The target was ribosome-binding factor A from a Spirochaetales bacterium, a protein whose family assists maturation of the small ribosomal subunit. Its binding site comprised a helical stretch and neighbouring loops, and the binder was an antibody Fv.

The target sequence was: MNEIRKLKVESLLRSRLASMILYQEIKDPRVTTFLTVNSVSVSNDLSYAKVYIGSFQKDSTLGVAVEALNHAVGFIHGFLGKNLPLRNVPRLSFLVDNSVQAAMDLNRIIDEANSH

The starting heavy and light chains were: VH: QVQLTESGPGLVAPSQSLSITCTVSGFSLTSYDVHWVRQPPGKGLEWLVVINSDDGKKYNSALKSRLSISKDNSKSQVFLKMNSLQTDDTAMYYCARLHGKMYWGQGTTLTVSS VL: DIELTQSPATLSVTPGDSVSLSCRASQSITDSLHWYQQKSHESPRLLIKYASTLLSGIPSRFSGSGSGTDFTLSINSVETEDFGMYFCQQVLGLPITFGGGTKLEIK

Computed backbone of the complex, before any changes:
């Protein structure tokens, strides 16, 4: 099924991208090893993938790191093509994962409302 | 060529503090992370901490209250400190660069004993 | 944290035997697993990256397989130099975690 195959591709990309970051395969000092690959969303035709990036570090540097990842996308795509068991690696776009901050902001609003 | 070399006190009494130095050559600490990993006698490997190229630090959460890490980029040295030593901290302590070929130092033995 | 469980703890064999060592992850890690060899009084030596990629200079009698949670290191026709400890390592993220090891010893 395309949905099962899509999930497998998403999982493989997430895992390998996380490993590439941890083991410093991307040679840009703005790509720190404390970045996290939170999720990968692959298009239905498997041609395109959005990669959502978070960090263990202070969020102020996360935007710069994501810009660096997008600048290195050609290298990253080529590396994945040589090292993954995929016929075609989706085109990648790296994005800041705002979902954790949005959840934290909502919880704070709820907590403030309940404290009254 | 990439080399890492650990040096430490060898024998330390319980409740005292440990300081171990990792001296690196063949690469810059501004370009590569350095990890510390320990191995108790006859047991497996336990990851302790990393200091990344931009001085970010991540500690093993079970040991975080007792560990600190720092480095001197110009001296090519990384420093591990551990407080409140106990006998079960007896182990071989390695520093490592876990990129590419995975370079490990030779290790330095710490014995914690009265 | 991702836990890795290796089995058996000890494997006693005669040189020339073929063996398989198991590593099981507590959650799916796809192929993000490395295998190390550690001989007595030595630091770990990387053998296999990403479950199945043999490093340059490692003898072809070593191979790796598996994906998801179940991984196998195979040694075809064990030689005397192969005796020692074998560890798996997950390579997804921090904290870095290792299996408890399998000791390969002469029978």
């Amino acid at each position: 099924m395309n949905e099962i195959r899509k999930l497998k591709v998403e999982s493989l990309l997430r895992s390998r991208l996380a490993s590439m970051i941890l083991y410093q395969e991307i040679k840009d000092p703005r790509v720190t090893t404390f970045l996290t690959v939170n999720s990968v969303s692959v298009s239905n035709d498997l041609s395109y993938a959005k990669v959502y990036i978070g960090s263990f570090q202070k969020d102020s540097t996360l935007g710069v790191a994501v810009e660096a990842l997008n600048h290195a996308v050609g290298f990253i795509h080529g590396f994945l093509g040589k090292n993954l068991p995929l016929r075609n690696v989706p085109r990648l776009s790296f994005l800041v994962d705002n979902s954790v901050q949005a959840a934290m902001d909502l919880n704070r609003i709820i907590d403030e409302a309940n404290s009254h | 060529q990439v080399q890492l070399t650990e040096s430490g006190p060898g024998l330390v009494a319980p409740s005292q503090s440990l300081s171990i130095t990792c001296t690196v050559s063949g690469f810059s600490l501004t370009s590569y992370d350095v990890h510390w990993v320990r191995q108790p006698p006859g047991k497996g490997l336990e990851w302790l901490v990393v200091i990344n190229s931009d001085d970010g630090k991540k500690y093993n959460s079970a040991l975080k209250s007792r560990l600190s890490i720092s480095k001197d980029n110009s001296k090519s040295q990384v420093f591990l400190k551990m407080n409140s030593l106990q006998t079960d901290d007896t182990a071989m302590y390695y520093c490592a660069r876990l990129h590419g070929k995975m370079y490990w130092g030779q290790g330095t033995t710490l014995t914690v004993s009265s | 944290d991702i836990e890795l469980t290796q089995s058996p703890a000890t494997l006693s064999v005669t040189p020339g035997d073929s063996v398989s060592l198991s590593c099981r992850a507590s959650q799916s890690i796809t192929d993000s697993l490395h295998w190390y060899q550690q001989k007595s009084h030595e630091s770990p030596r990387l053998l296999i990256k990403y479950a199945s990629t043999l490093l340059s200079g490692i003898p072809s009698r070593f191979s790796g397989s598996g994906s998801g949670t179940d991984f196998t290191l195979s040694i075809n026709s064990v030689e005397t130099e192969d005796f020692g400890m074998y560890f798996c390592q997950q390579v997804l993220g921090l904290p870095i975690t290792f299996g408890g090891g399998t000791k390969l010893e002469i029978k």

The light chain initially lay along the target helix from Ser11 to Tyr23, while the heavy chain covered the loop residues from Gln24 to Phe34; both met at Tyr23. Binder residues are labelled heavy or light and numbered sequentially along each chain, without an antibody numbering scheme; unlabelled residues belong to the target. All structures, and the effect of every sequence change, were computed rather than measured. Each variant was built on and compared with the best design so far, termed the reference.

The first variant was heavy p.Ser31Asp + p.Leu98Thr + p.Lys101Ile. Heavy Ser31 had made a backbone hydrogen bond to Gln24, heavy Leu98 had rested against Tyr23, and heavy Lys101 had no stable contact. The replacements gave a stronger predicted binder, which became the reference. Heavy Asp31 and Thr98 kept their predecessors' contacts, and heavy Ile101 grazed Tyr23. Heavy Gly100 gained a main-chain hydrogen bond with Tyr23 and heavy Lys58 reached Phe56, although heavy Met102 left Tyr23. The smaller threonine may have let CDR-H3 settle closer, but no replacement could be credited individually.

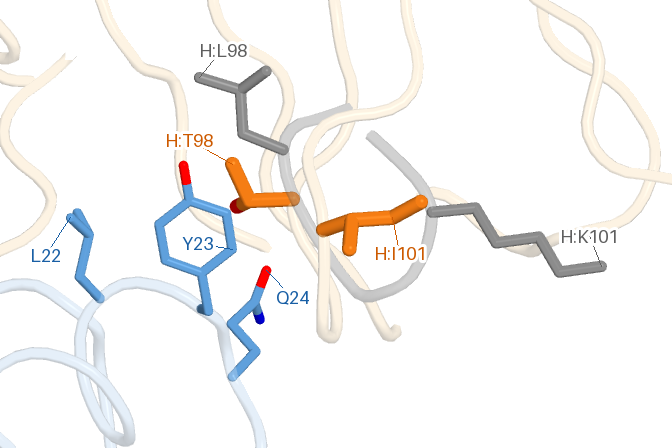
Heavy p.Leu98Thr + p.Lys101Ile beside target Leu22, Tyr23 and Gln24, with old side chains in gray, new ones in orange and target residues in blue. Dashes in these pictures mark polar contacts in a single prediction; the text follows the consensus of the predictions, so the two can differ.

Heavy p.Asn52Lys + p.Gly100Val altered an asparagine that hydrogen-bonded to Thr33 and touched Phe34, along with the glycine bonded to Tyr23. The pair was predicted to be highly detrimental to binding. Heavy Lys52 lay against Thr32 and Phe34 without the hydrogen bond, and heavy Asp33 lost its packing on Thr33. Heavy Val100 kept the main-chain bond, so any cost there may have come from fitting a branched residue into a turn suited to glycine.

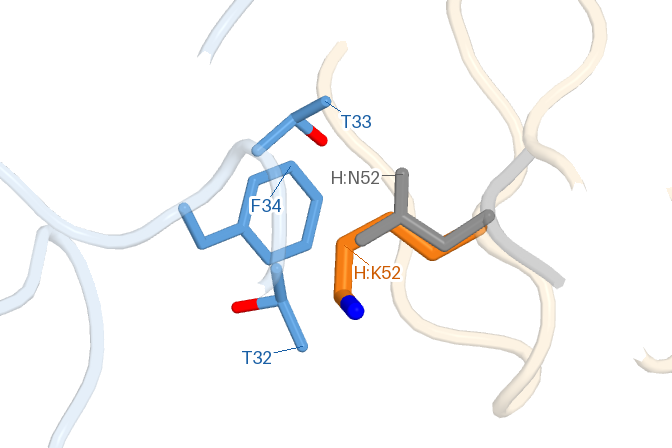
Heavy p.Asn52Lys with target Thr32, Thr33 and Phe34.

In heavy p.Gly56Arg + p.Thr98Tyr, the glycine had only brushed Phe34 and Gln57, and the threonine had contacted Tyr23. The computed verdict was a large loss. Heavy Arg56 nevertheless hydrogen-bonded to Thr32, packed against Phe34 and formed a salt bridge with Asp59, while heavy Tyr98 reached Leu22 as well as Tyr23. The hydrogen bond to Tyr23 passed from light Gln89 to light His34, and heavy His99 lost its packing on Gln24. The added ring may have disturbed the centre of the interface more than the peripheral contacts could repay.

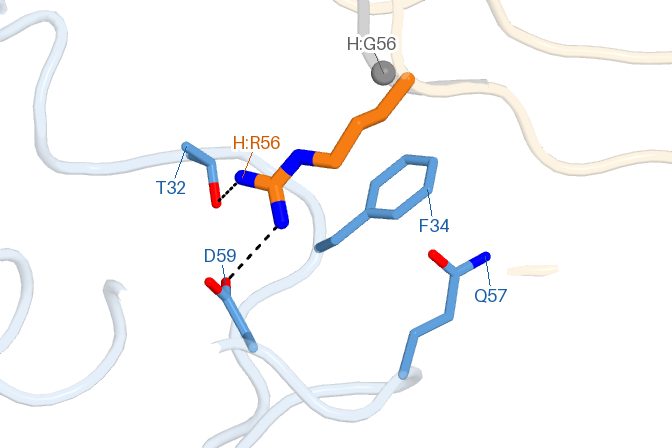
Heavy p.Gly56Arg with target Thr32, Phe34, Gln57 and Asp59.

The next variant combined heavy p.Gly100Arg with light p.Tyr50Val + p.Leu94Gln. Heavy Gly100 had bonded to the Tyr23 backbone, light Tyr50 had covered Arg16 and Ser19, and light Leu94 had nestled against Leu22, Phe34 and Phe56. With these in place, the binder was expected to bind far worse. It could not be placed reliably on the target. A crowded turn, a lost aromatic surface and a polar amide in a hydrophobic patch were all possible causes.

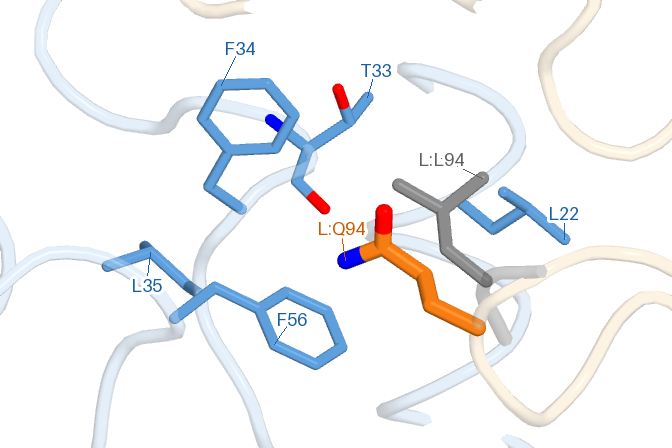
Light p.Leu94Gln, laid onto the earlier design's pose, with target Leu22, Thr33, Phe34, Leu35 and Phe56.

Heavy p.Thr98His changed only the threonine adjoining Tyr23. The exchange left a much weaker predicted binder. The histidine touched Leu22 and Tyr23 and hydrogen-bonded to the Leu22 backbone, while heavy Asn52 lost contact with Phe34. As with tyrosine, a ring here probably needed more room than the site offered, despite its extra contacts.

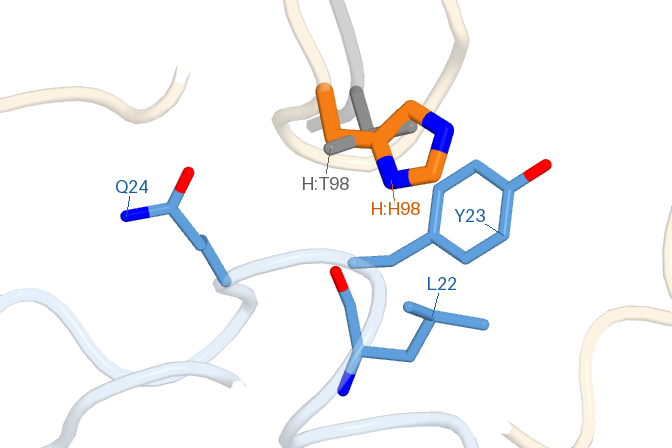
Heavy p.Thr98His with target Leu22, Tyr23 and Gln24.

Heavy p.Asp31Gly + p.Lys57Arg was then joined with light p.Leu94Gly. Heavy Asp31 had bonded to Gln24 through its backbone, heavy Lys57 had skimmed Phe34, and light Leu94 had occupied the hydrophobic patch. This combination was predicted to harm binding severely, and no dependable pose emerged. Removing the leucine side chain would have left the patch uncovered, a plausible cause that could not be separated from the heavy-chain replacements.

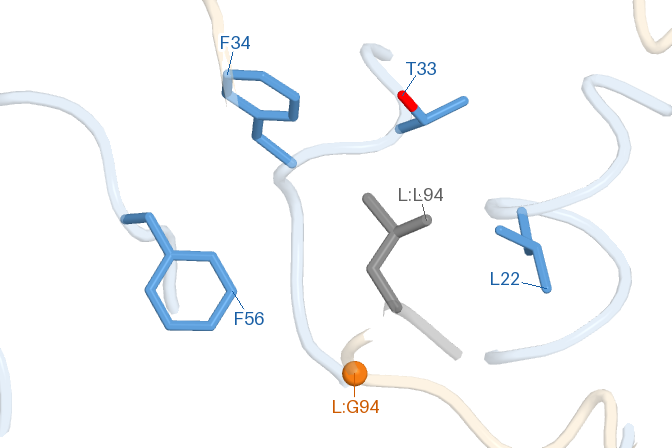
Light p.Leu94Gly with target Leu22, Thr33, Phe34 and Phe56.

Light p.Tyr50Arg replaced the ring lying over Arg16 and Ser19. The calculation returned a large loss. The new arginine still touched Arg16, bringing like charges together, but no longer packed against Ser19. Light Ser32 also lost its hydrogen bond to Ser19, and heavy Asn52 its contact with Phe34. Repulsion and the loss of a flat aromatic surface probably both contributed.

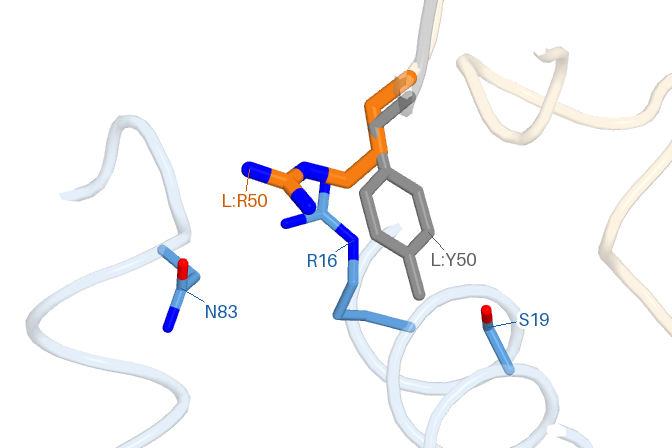
Light p.Tyr50Arg with target Arg16, Ser19 and Asn83.

Heavy p.Asn52Thr + p.His99Asp involved the asparagine beside Thr33 and Phe34, and a histidine that touched Gln24 and Lys27 and hydrogen-bonded to the Gln24 backbone. Carrying both, the binder was expected to bind better, and it became the reference. Heavy Asp99 exchanged the histidine's contacts for a salt bridge with Lys27. Heavy Thr52 retained Phe34 but not the hydrogen bond to Thr33, and heavy Asp33 no longer packed on Thr33. Charge pairing was the likeliest benefit, though the threonine might have shared in it.

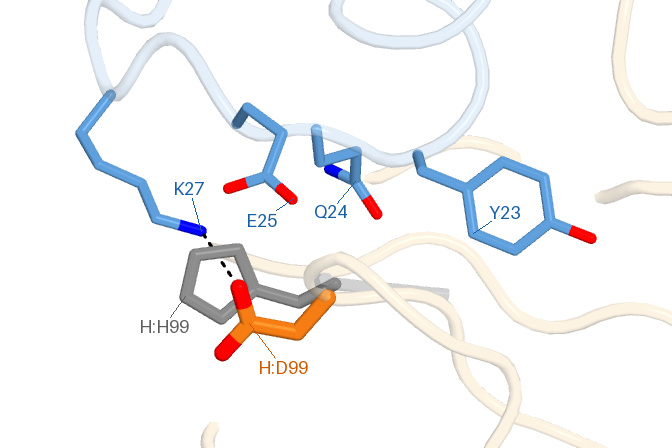
Heavy p.His99Asp with target Tyr23, Gln24, Glu25 and Lys27.

Light p.Thr30Asn concerned a threonine that lay against Ser11 and Ser15 and hydrogen-bonded to the latter. The resulting binder was predicted to bind much like the reference, which was retained. The asparagine still touched Ser15 but hydrogen-bonded instead to the side chain and backbone of Ser11. One small polar residue apparently served as well as another at this edge.

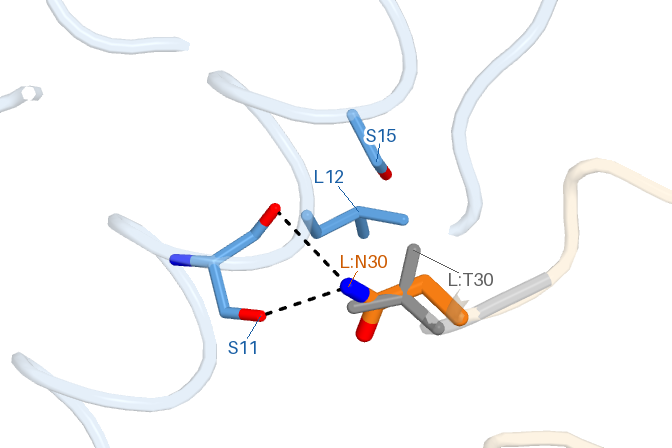
Light p.Thr30Asn with target Ser11, Leu12 and Ser15.

Heavy p.Asp31Tyr + light p.Leu94Thr altered the residue whose backbone bonded to Gln24 and the leucine facing Leu22, Phe34 and Phe56. The predicted effect on binding was strongly adverse, and the model found no convincing arrangement of the complex. Threonine, shorter and more polar than leucine, may have covered the patch poorly, although the bulky heavy Tyr31 could also have been responsible.

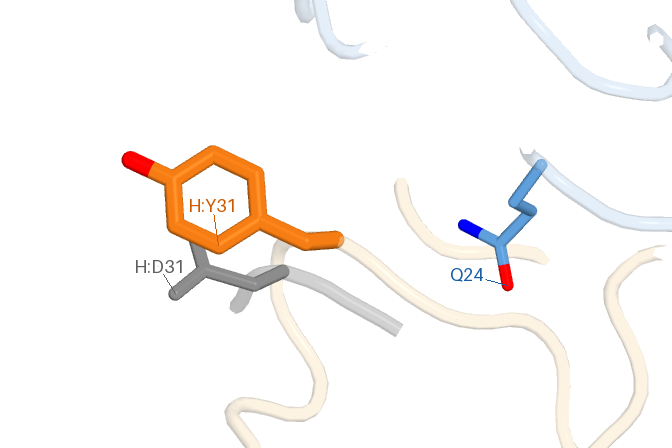
Heavy p.Asp31Tyr, laid onto the earlier design's pose, with target Gln24.

Light p.Gly93Gln added a side chain to a residue in only marginal contact with Leu22. The computed result was a gain, and the replacement was carried forward. The glutamine remained just as peripheral to Leu22, while heavy Thr52 gained contact with Thr33. Direct contacts did not explain the improvement; replacing a flexible glycine may have steadied CDR-L3 next to light Leu94.

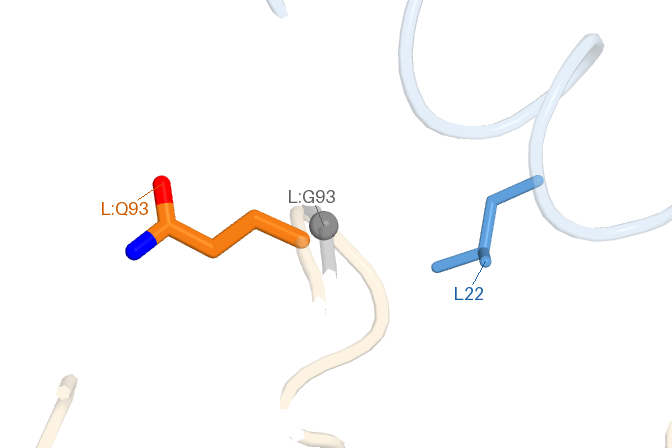
Light p.Gly93Gln with target Leu22.

In heavy p.Asp54Gly + p.Thr98Asp, the original aspartate had touched Thr32, and the threonine, besides packing against Tyr23, now hydrogen-bonded to Gln24. With this pair, binding was expected to be far poorer. No pose could be assigned with confidence. Burying a carboxylate beside Tyr23 would probably have been costly, and the glycine may also have loosened CDR-H2.

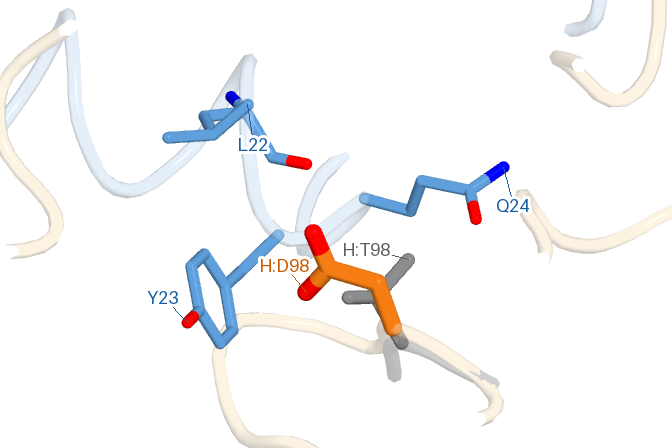
Heavy p.Thr98Asp, laid onto the earlier design's pose, with target Leu22, Tyr23 and Gln24.

Heavy p.Asp99Tyr replaced the salt-bridge partner of Lys27. This made for a weaker predicted binder. The tyrosine lay against Gln24 and Lys27, and heavy Asp31 gained a backbone hydrogen bond to Lys27, but heavy Met102 lost the Tyr23 contact it had by then recovered. Packing apparently could not substitute for a complementary charge, which supported a role for the aspartate in the earlier gain.

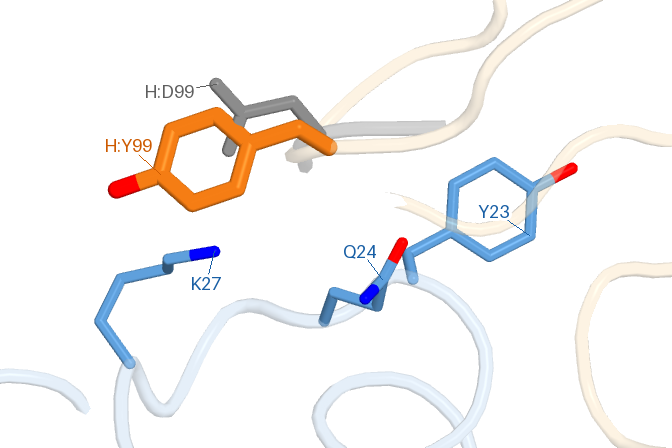
Heavy p.Asp99Tyr with target Tyr23, Gln24 and Lys27.

Heavy p.Gly100Glu + light p.Leu92Thr changed the glycine bonded to Tyr23 and a leucine resting on Ser15. Together they were predicted to impair binding greatly. Heavy Glu100 preserved the main-chain bond but lay against Glu25, another acid. Light Thr92 only grazed Ser15, Ala18, Ser19 and Leu22, and heavy Thr52 lost Thr33. Either a poorly accommodated glutamate or looser packing on the helix might have accounted for the result.

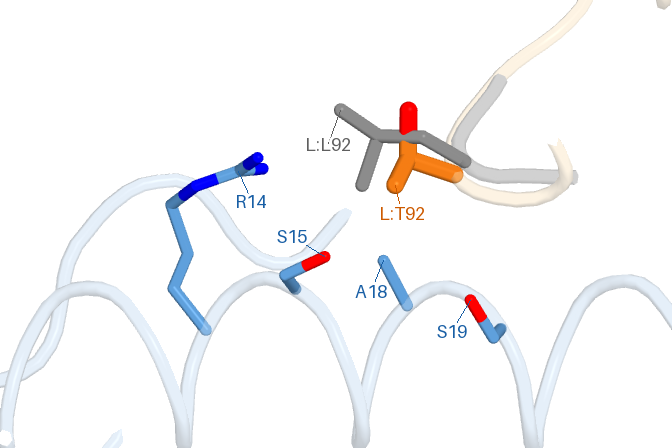
Light p.Leu92Thr with target Arg14, Ser15, Ala18 and Ser19.

Another variant combined heavy p.Thr52Tyr + p.Thr98Ser with light p.His34Pro. Heavy Thr52 had contacted Thr33 and Phe34, heavy Thr98 had engaged Tyr23 and Gln24, and light His34 had lain at the fringe of Tyr23. The modelled outcome was a large loss, with the binding geometry left unresolved. Proline may have distorted the light-chain strand, tyrosine may have crowded the target loop, and serine offered less packing surface.

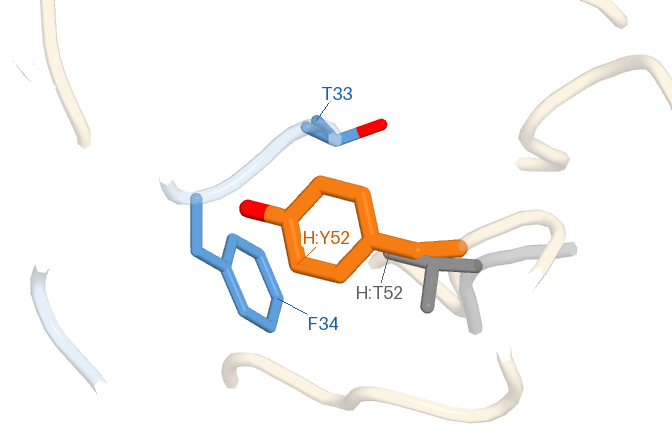
Heavy p.Thr52Tyr, laid onto the earlier design's pose, with target Thr33 and Phe34.

Heavy p.Thr52Ser + p.Thr98Ile replaced the same two threonines, one beside Thr33 and Phe34 and the other beside Tyr23 and Gln24. So modified, the binder was expected to bind less well. Heavy Ser52 retained only Phe34, and heavy Ile98 touched Tyr23 but could not hydrogen-bond to Gln24. Heavy Asp33 lost a hydrogen bond to Gln24 and heavy Met102 left Tyr23, while heavy Lys58 reached Phe56 and light His34 packed against Tyr23. The results suggested that threonine's methyl group mattered at heavy position 52, its hydroxyl at heavy position 98, or both.

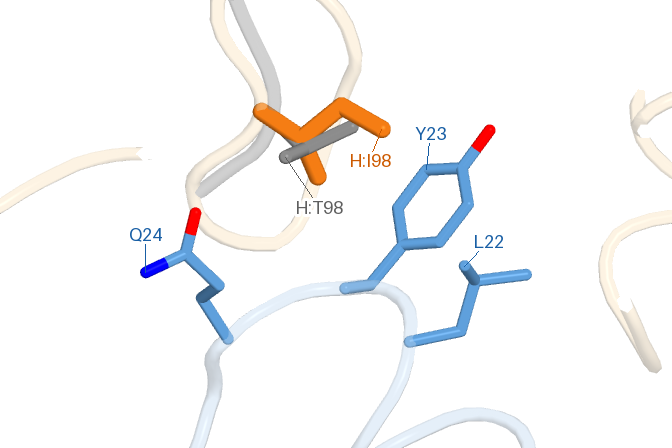
Heavy p.Thr98Ile with target Leu22, Tyr23 and Gln24.

The best design overall carried heavy p.Ser31Asp + p.Asn52Thr + p.Leu98Thr + p.His99Asp + p.Lys101Ile and light p.Gly93Gln. It was predicted to bind far better than the starting design, with a confidently modelled interface.

Its sequences were: VH: QVQLTESGPGLVAPSQSLSITCTVSGFSLTDYDVHWVRQPPGKGLEWLVVITSDDGKKYNSALKSRLSISKDNSKSQVFLKMNSLQTDDTAMYYCARTDGIMYWGQGTTLTVSS VL: DIELTQSPATLSVTPGDSVSLSCRASQSITDSLHWYQQKSHESPRLLIKYASTLLSGIPSRFSGSGSGTDFTLSINSVETEDFGMYFCQQVLQLPITFGGGTKLEIK

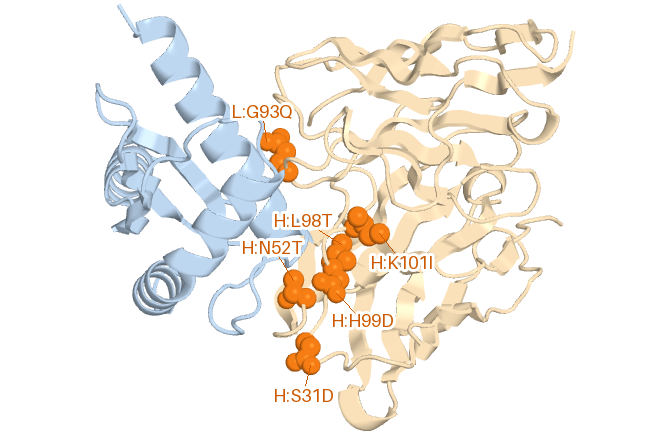
The whole final complex, with the target in pale blue, the binder in pale orange and side chains that differ from the start as orange spheres.

Overall, the predictions favoured a close fit around target Tyr23 and Gln24, supplied by a compact threonine at heavy position 98, glycine at heavy 100, and the contacts of heavy Asp33 and Met102 and light Gln89 and Val91. They favoured acids opposite the target's basic residues, with heavy Asp99 meeting Lys27 and light Asp31 meeting Arg16. Along the helix, the preferred design kept aromatic light Tyr50, light Leu92 and a small polar residue at light 30, with glutamine preferred to glycine at light 93. The hydrophobic surface of Leu22 and Phe34 appeared best served by light Leu94, with heavy Thr52 alongside Phe34. The predictions argued against rings at heavy 98, positive charge facing Arg16 and loss of the acid facing Lys27. They also disfavoured side chains at heavy 100 and smaller or polar residues at light 94, although these were tested only in combination with other replacements.